Biochemist: The target is a baseplate protein from Alphaproteobacteria, with this sequence: MTGSRKFLGSGLAFPLRVTPRGGIETASEERLVQQSIWVILSTAKGEMQRNPRFGCGIHDLVFTNNIPANRAQIAHQVRAALLEWERRIDLVDVRVEQGEAPNQLLIGIDYRLRANHAYGNLVYPFHLFDQGGSSRAA

The starting minibinder is: DPERELARIIEQRLEDFQEELRRALRDRGPGAPEYRRRVARRYADFPNIDRELLREVERRASQ

Modelled complex:
Amino acid sequence: MTGSRKFLGSGLAFPLRVTPRGGIETASEERLVQQSIWVILSTAKGEMQRNPRFGCGIHDLVFTNNIPANRAQIAHQVRAALLEWERRIDLVDVRVEQGEAPNQLLIGIDYRLRANHAYGNLVYPFHLFDQGGSSRAA
Amino acid sequence: DPERELARIIEQRLEDFQEELRRALRDRGPGAPEYRRRVARRYADFPNIDRELLREVERRASQ
């Protein structure tokens, strides 16, 4: 096991509060932020009829080839979406790397919580459209 | 209020994701193991997903 996933969520956000509850509030806030990031990136703009502006533009890029220019476009869409919707963080870095499958990209997001300056990280797997898979009837 | 609207949107989407996991468990078609594998892989790194539900999807994906 390569262990790269074991580094997820090592956000030791000391000391957010002086409460003796072991950083429960810090873990709660970071968990909510990571949840929000995941939801923002996984939602296509227009997908929510009542909130058509919500989401991320990476889903308009699912039919593009896996080349550096398109990875850069994906990174820009991620930055734009998080800047617009997730205001509890400062983005430190957004990277797009090749995943395990040829059509899989791993979007790495390094951020810092504004409330306590805690550093955090989330990796969002993004799959480009497989040209043969979606035309099947159920 | 933008912050309250965001929270509501997030809750709605999380319900959708949980339902996708439940749907993967309920599927009895010939493609169900492959579907479970795709869904399990999609949510493997999501920090706030229901871990028991995900683990059950993973378990049945190996069937």

All structures and outcomes here are model predictions, untested by experiment.

Binder Pro47 sits in a loop, against target Gln34. In which direction does P47S push binding?

Structural biologist: Nowhere; predicted binding stays put. Serine makes no lasting contact with the target, which suggests that the contact with Gln34 is worth little. The starting design remains the baseline.

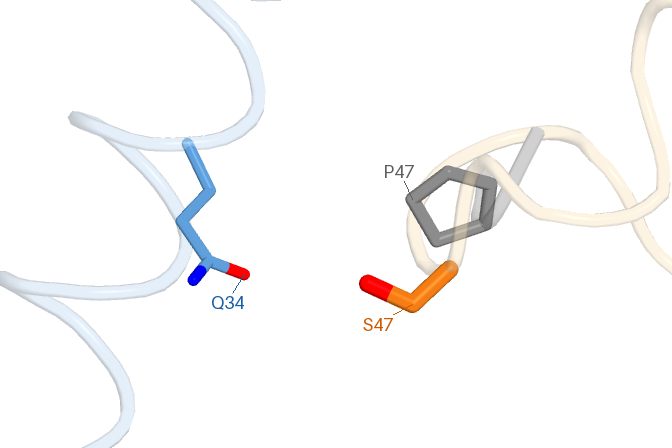
P47S beside target Gln34, with the old side chain gray, the new one orange and target residues blue. In every panel, a dashed line is a polar contact in that particular model; the text goes by what most predictions agree on, which may be fewer bonds.

Biochemist: Phe17, in the binder's first helix, grazes target Val39 and Ser42. What is the net effect of F17K?

Structural biologist: A predicted net loss in binding, so phenylalanine stays. The variant cannot be placed reliably on the target. A charge may be unwelcome so near the hydrophobic Val39.

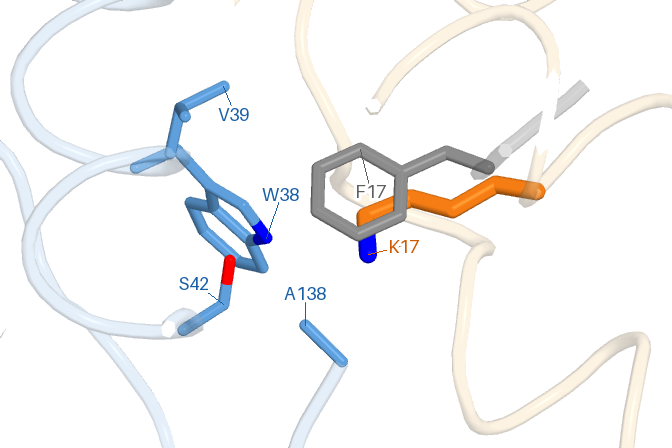
F17K with target Trp38, Val39 and Ser42.

Biochemist: Binder Phe46, in a loop, rests against target Gln35 and Trp38. Say whether F46Y raises binding.

Structural biologist: It doesn't; computed binding is flat. Tyrosine keeps Trp38 and trades Gln35 for target Val39. The added hydroxyl seems tolerated without contributing anything, and the change is not kept.

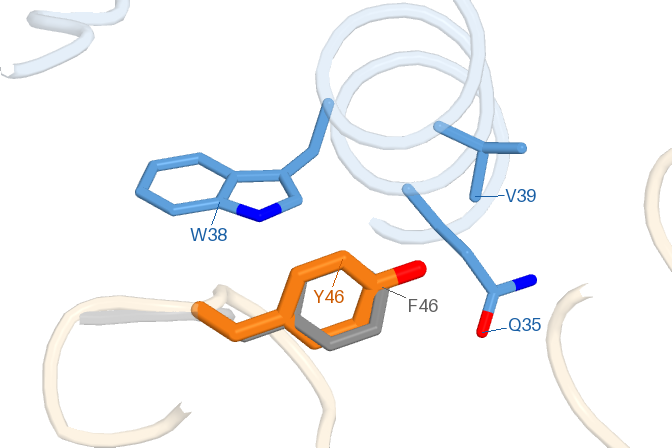
F46Y with target Gln35, Trp38 and Val39, the old binder laid onto the new pose.

Biochemist: Leu14, in the binder's first helix, also touches target Gln35. Is the L14Q variant predicted to be the better binder?

Structural biologist: No, predicted comparable. The new glutamine hydrogen-bonds to Gln35. That bond may only repay the lost packing and the cost of drawing an amide out of water. Leucine stays.

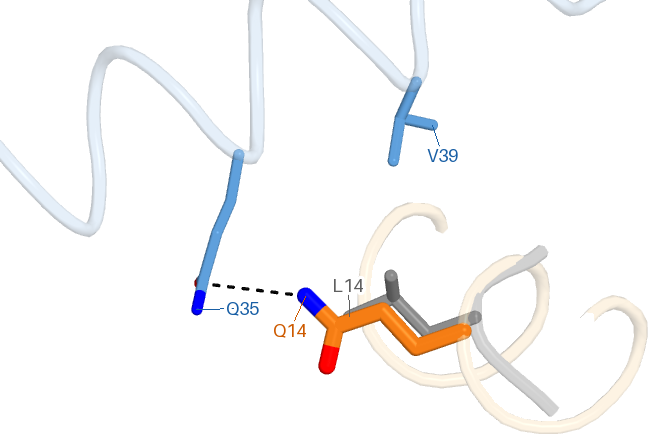
L14Q with target Gln35 and Val39.

Biochemist: Binder Arg13, on the same helix, lies against target Val39 and Met48, hydrogen-bonds to Thr43 and forms a salt bridge with Glu47. Judge the R13E variant: does binding drop?

Structural biologist: Yes, it is predicted to drop, and no trustworthy bound arrangement emerges. Glutamate cannot replace the salt bridge and would probably repel Glu47, so arginine is retained.

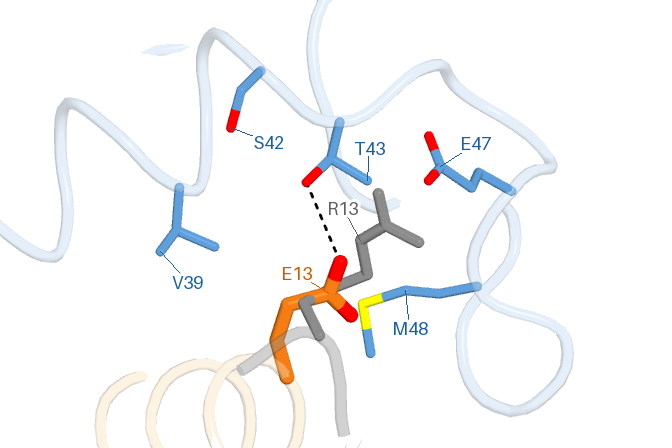
R13E with target Val39, Thr43, Glu47 and Met48.

Biochemist: Arg42, in the binder's second helix, only brushes the target's Ser42. In which direction does R42N push binding?

Structural biologist: Downward, in the prediction, and the variant's placement is uncertain. So faint a contact doesn't explain the loss, though arginine's reach or charge may matter. The baseline stands.

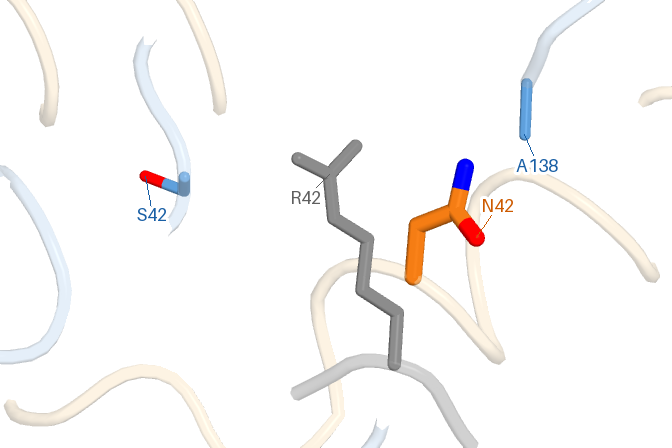
R42N with target Ser42 and Ala138.

Biochemist: Back to binder Phe17, at the fringe of target Val39 and Ser42. What is the net effect of F17Y?

Structural biologist: No net effect is predicted. Tyrosine hydrogen-bonds to Ser42, but binder Leu6 loses target Trp85, and binder Leu14 loses target Gln35. The gain and losses plausibly cancel, and the change is set aside.

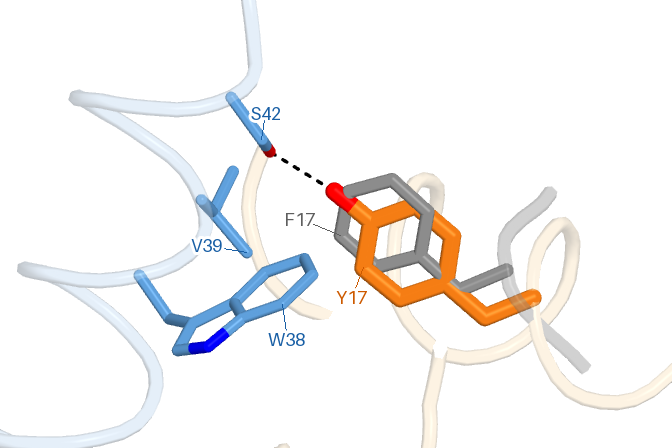
F17Y with target Trp38, Val39 and Ser42.

Biochemist: Ile10, in the binder's first helix, meets a target helix at Gln35, Ser36 and Val39. Say whether I10V raises binding.

Structural biologist: It does, as modelled, and I10V enters the baseline. Valine touches the same residues, so the contacts alone don't explain the gain. Being similarly branched but one carbon smaller, it may fit more comfortably between the helices.

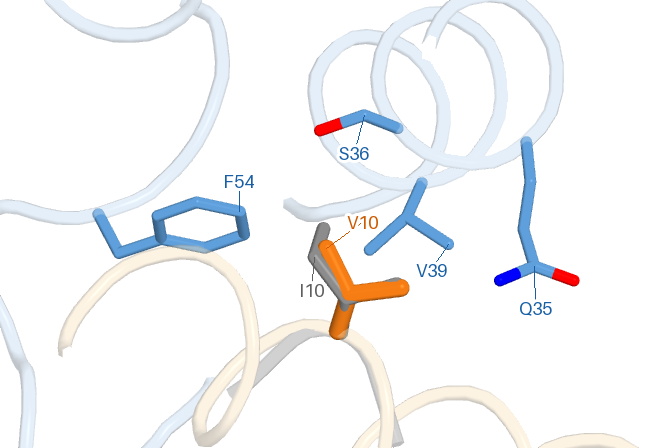
I10V with target Gln35, Ser36, Val39 and Phe54.

Biochemist: Binder Asp45, in the loop, just reaches target Trp38 and Pro125. Is the D45S variant predicted to bind better than the new baseline?

Structural biologist: No, predicted comparable. Serine hydrogen-bonds to Trp38 and settles against Pro125, while binder Gln12 loses touch with target Met48. It looks like an even exchange, and aspartate stays.

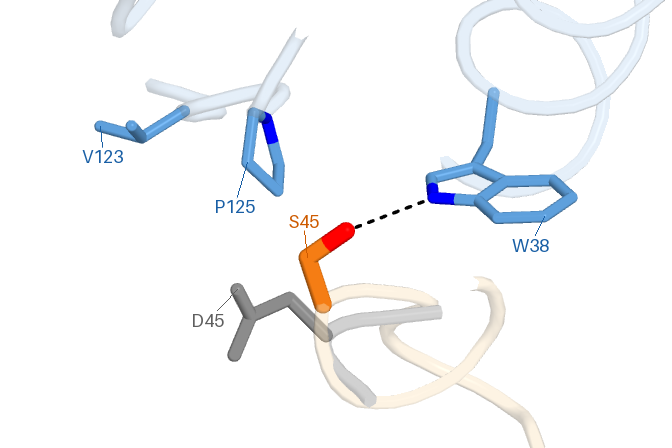
D45S with target Trp38, Val123 and Pro125.

Biochemist: In this baseline, binder Phe46 leans on target Trp38 and Val39. Judge the F46L variant: does binding drop?

Structural biologist: No, predicted binding holds steady. Leucine keeps only Trp38, and binder Asn48 loses a hydrogen bond to target Gln35. An aromatic ring seems unnecessary at position 46, but with no gain the baseline is unchanged.

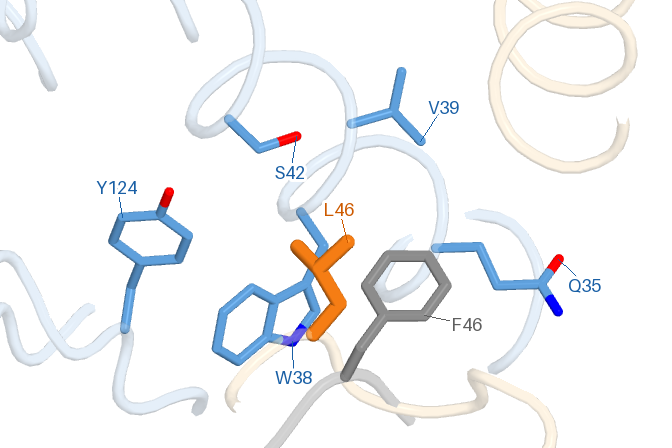
F46L with target Gln35, Trp38 and Val39.

Biochemist: Ile9, in the binder's first helix, nestles among target Met48, Asn51 and Phe54. In which direction does I9R push binding?

Structural biologist: Steeply downward, by the prediction, with no dependable picture of the complex. The likely trouble is burying a long, charged side chain against the nonpolar Met48 and Phe54. Isoleucine stays.

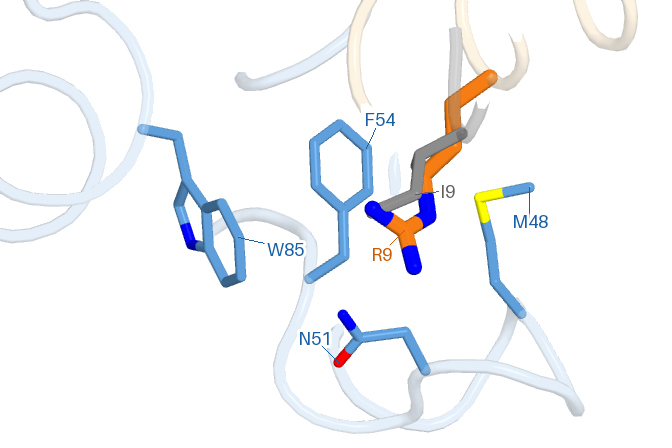
I9R with target Met48, Asn51, Phe54 and Trp85.

Biochemist: Binder Asp45 still skims target Trp38 and Pro125. What is the net effect of D45N?

Structural biologist: None on computed binding. Asparagine lies against Trp38. Together with the serine variant, this suggests that the negative charge here matters little either way. The change is not carried forward.

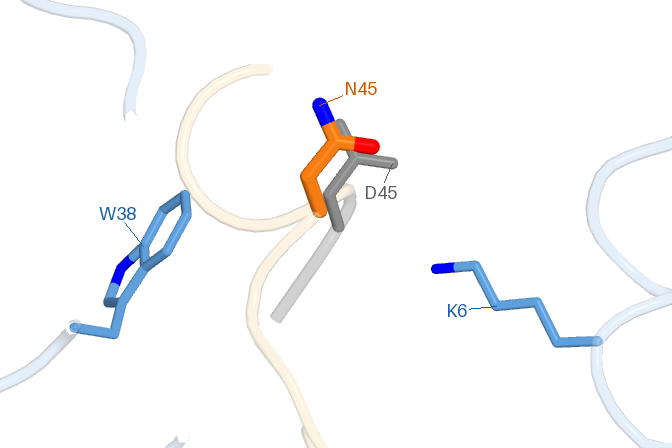
D45N with target Lys6 and Trp38, the old binder laid onto the new pose.

Biochemist: Return to binder Ile9, against target Met48, Asn51 and Phe54. Say whether I9F raises binding.

Structural biologist: It doesn't; it lowers predicted binding. Phenylalanine keeps Met48 and Phe54 but swaps Asn51 for target Thr43. Binder Gln12 also loses target Met48, and binder Asn48 loses its hydrogen bond to target Gln35. Shape apparently matters as well as hydrophobicity, so isoleucine remains.

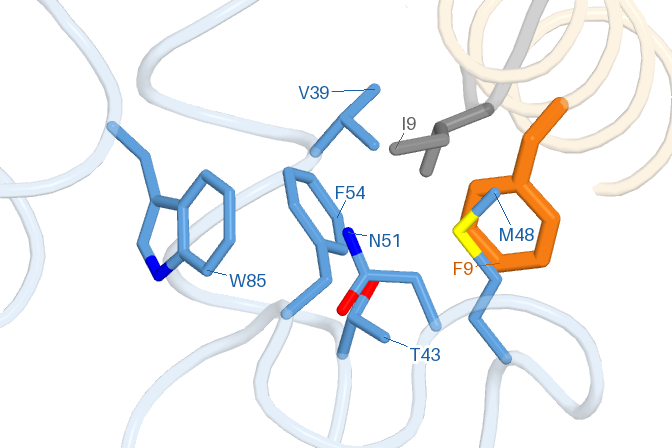
I9F with target Thr43, Met48, Asn51 and Phe54.

Biochemist: Binder Phe17 still has only glancing contact with target Val39 and Ser42. Is the F17V variant predicted to be the better binder?

Structural biologist: Yes, predicted far better, and F17V joins I10V in the baseline. Valine itself has no persistent target contact, but the binder shifts: its Ile9 gains target Trp85, and its Phe46 gains target Ser42. Removing bulk may let the binder seat better, which neither the long lysine nor the large tyrosine would allow.

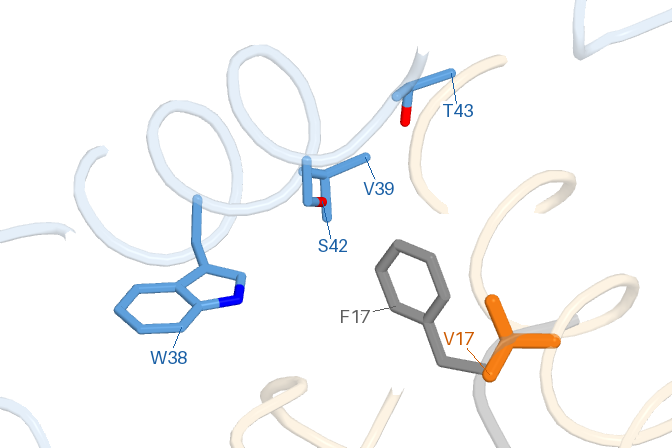
F17V with target Trp38, Val39, Ser42 and Thr43.

Biochemist: Binder Val10 sits against target Gln35, Ser36 and Val39. Judge the V10Y variant: does binding drop?

Structural biologist: Yes, predicted binding drops sharply. Tyrosine keeps only Val39, and the binder moves. Its Gln12 gains target Arg50 and its Pro47 gains target Val39, but its Leu6 loses target Glu86 and its Phe46 loses target Trp38 and Ser42. The ring is probably too large for a site where valine outdoes even isoleucine. Valine stays.

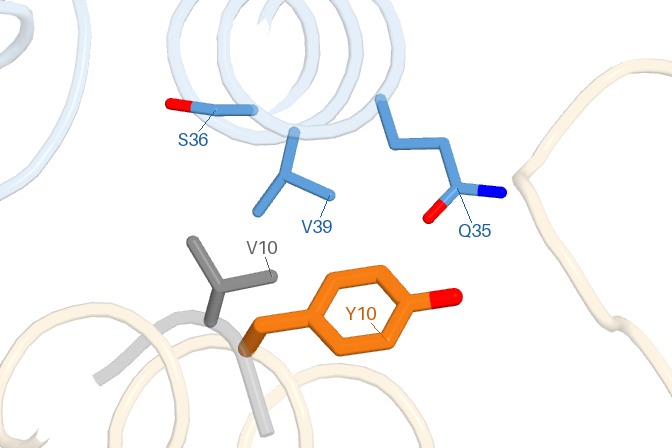
V10Y with target Gln35, Ser36 and Val39.

Biochemist: Glu3, early in the binder's first helix, contacts target Arg88. In which direction does E3D push binding?

Structural biologist: Nowhere; modelled binding stays put. Aspartate still reaches Arg88 and carries the same charge, so length seems unimportant here. The baseline keeps glutamate.

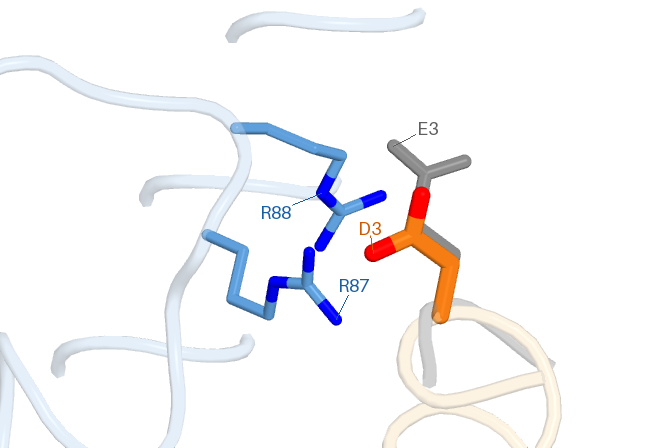
E3D with target Arg87 and Arg88.

Biochemist: Arg51, in the binder's third helix, has no consistent contact with the target. What is the net effect of R51L?

Structural biologist: A predicted net gain in binding, so R51L is carried forward. Leucine doesn't engage the target either, and binder Phe46 loses target Trp38 and Ser42, so the contacts don't explain it. An effect on the binder's own fold or overall charge is possible.

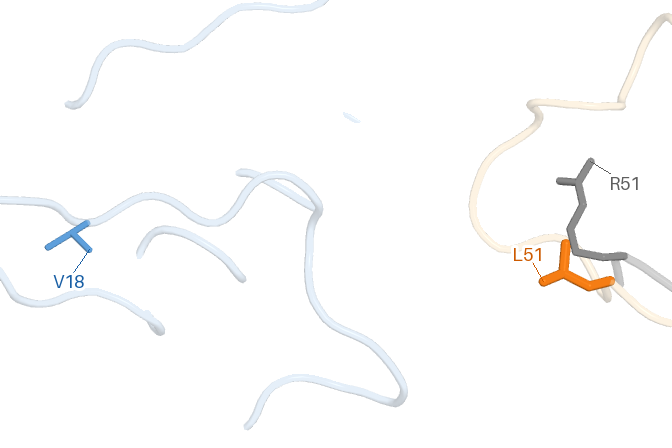
R51L with target Val18.

Biochemist: Binder Arg13 now lies along target Val39, Thr43 and Met48, keeping its hydrogen bond to Thr43 and salt bridge with Glu47. Say whether R13L raises binding.

Structural biologist: It doesn't; it greatly lowers predicted binding and leaves the binder's position unresolved. Leucine offers nonpolar surface but neither polar interaction. Taken with the glutamate variant, that points to a need for arginine's reach and positive, hydrogen-bonding tip. Arginine stays.

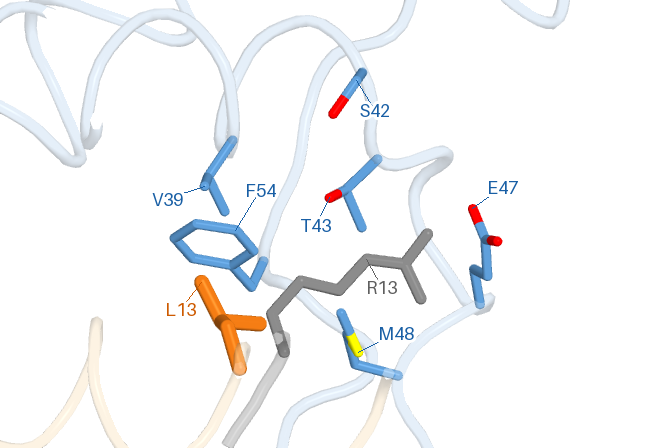
R13L with target Val39, Thr43, Glu47 and Met48.

Biochemist: Pro2, at the start of the binder's first helix, hardly meets target Arg87. Is the P2N variant predicted to be the better binder?

Structural biologist: No, predicted comparable. Asparagine makes fuller contact with Arg87, but this seems to add little at the rim of the interface. Proline is retained.

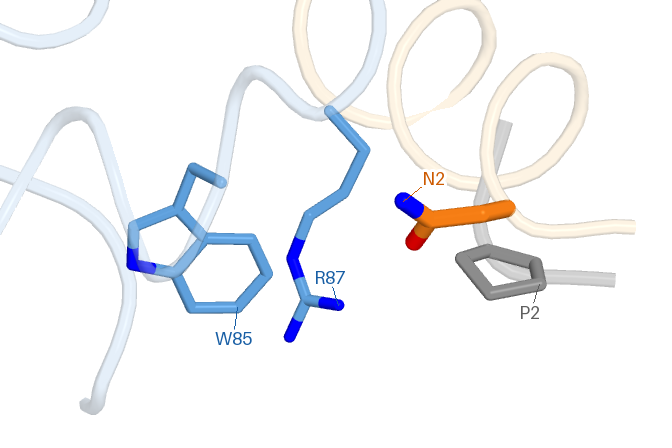
P2N with target Trp85 and Arg87.

Biochemist: Which design comes out best overall?

Structural biologist: The one carrying I10V, F17V and R51L. It is predicted to bind far better than the start, with a confidently modelled interface. Its sequence is: DPERELARIVEQRLEDVQEELRRALRDRGPGAPEYRRRVARRYADFPNIDLELLREVERRASQ

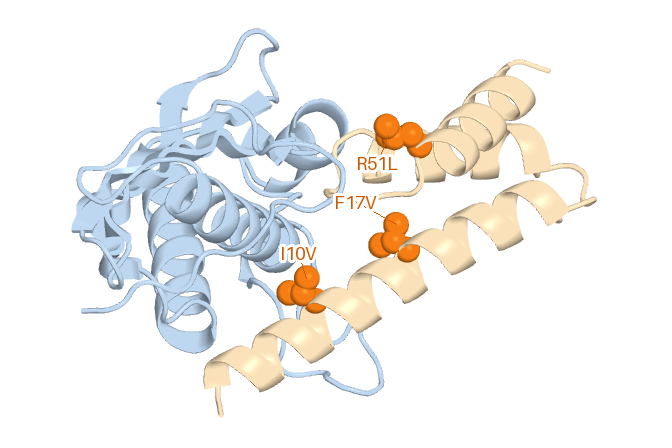
The final complex, with the target pale blue, the binder pale orange and the side chains that differ from the start as orange spheres.

Biochemist: What does this target want from a binder?

Structural biologist: The predictions favor an interface carried by the binder's first helix, especially positions 9, 10 and 13. Position 9 suits a branched hydrophobic residue, isoleucine, against target Met48, Asn51, Phe54 and Trp85. Position 10 suits the smaller valine, against target Gln35, Ser36 and Val39. Position 13 suits arginine, which hydrogen-bonds to target Thr43 and pairs with Glu47. Binder Arg42 is also worth keeping; in the final model it too pairs with target Glu47, and it hydrogen-bonds to the backbone of target Ser42.

Around that core, binder Leu6 meets target Phe54, Trp85 and Glu86, and binder Glu3 pairs with target Arg88, though aspartate serves as well. Binder loop positions 45 to 47 cover target Gln35, Trp38 and Val39, and the changes tried there make little predicted difference. The predictions also favor valine at binder position 17 and leucine at 51, although neither holds the target directly.

They disfavor arginine or phenylalanine at binder position 9, a bulky ring at 10, lysine at 17, and giving up the arginine at 13 or 42. New hydrogen bonds at the edges bring no predicted gain, so the emphasis belongs on a compact hydrophobic fit, with arginine facing target Glu47.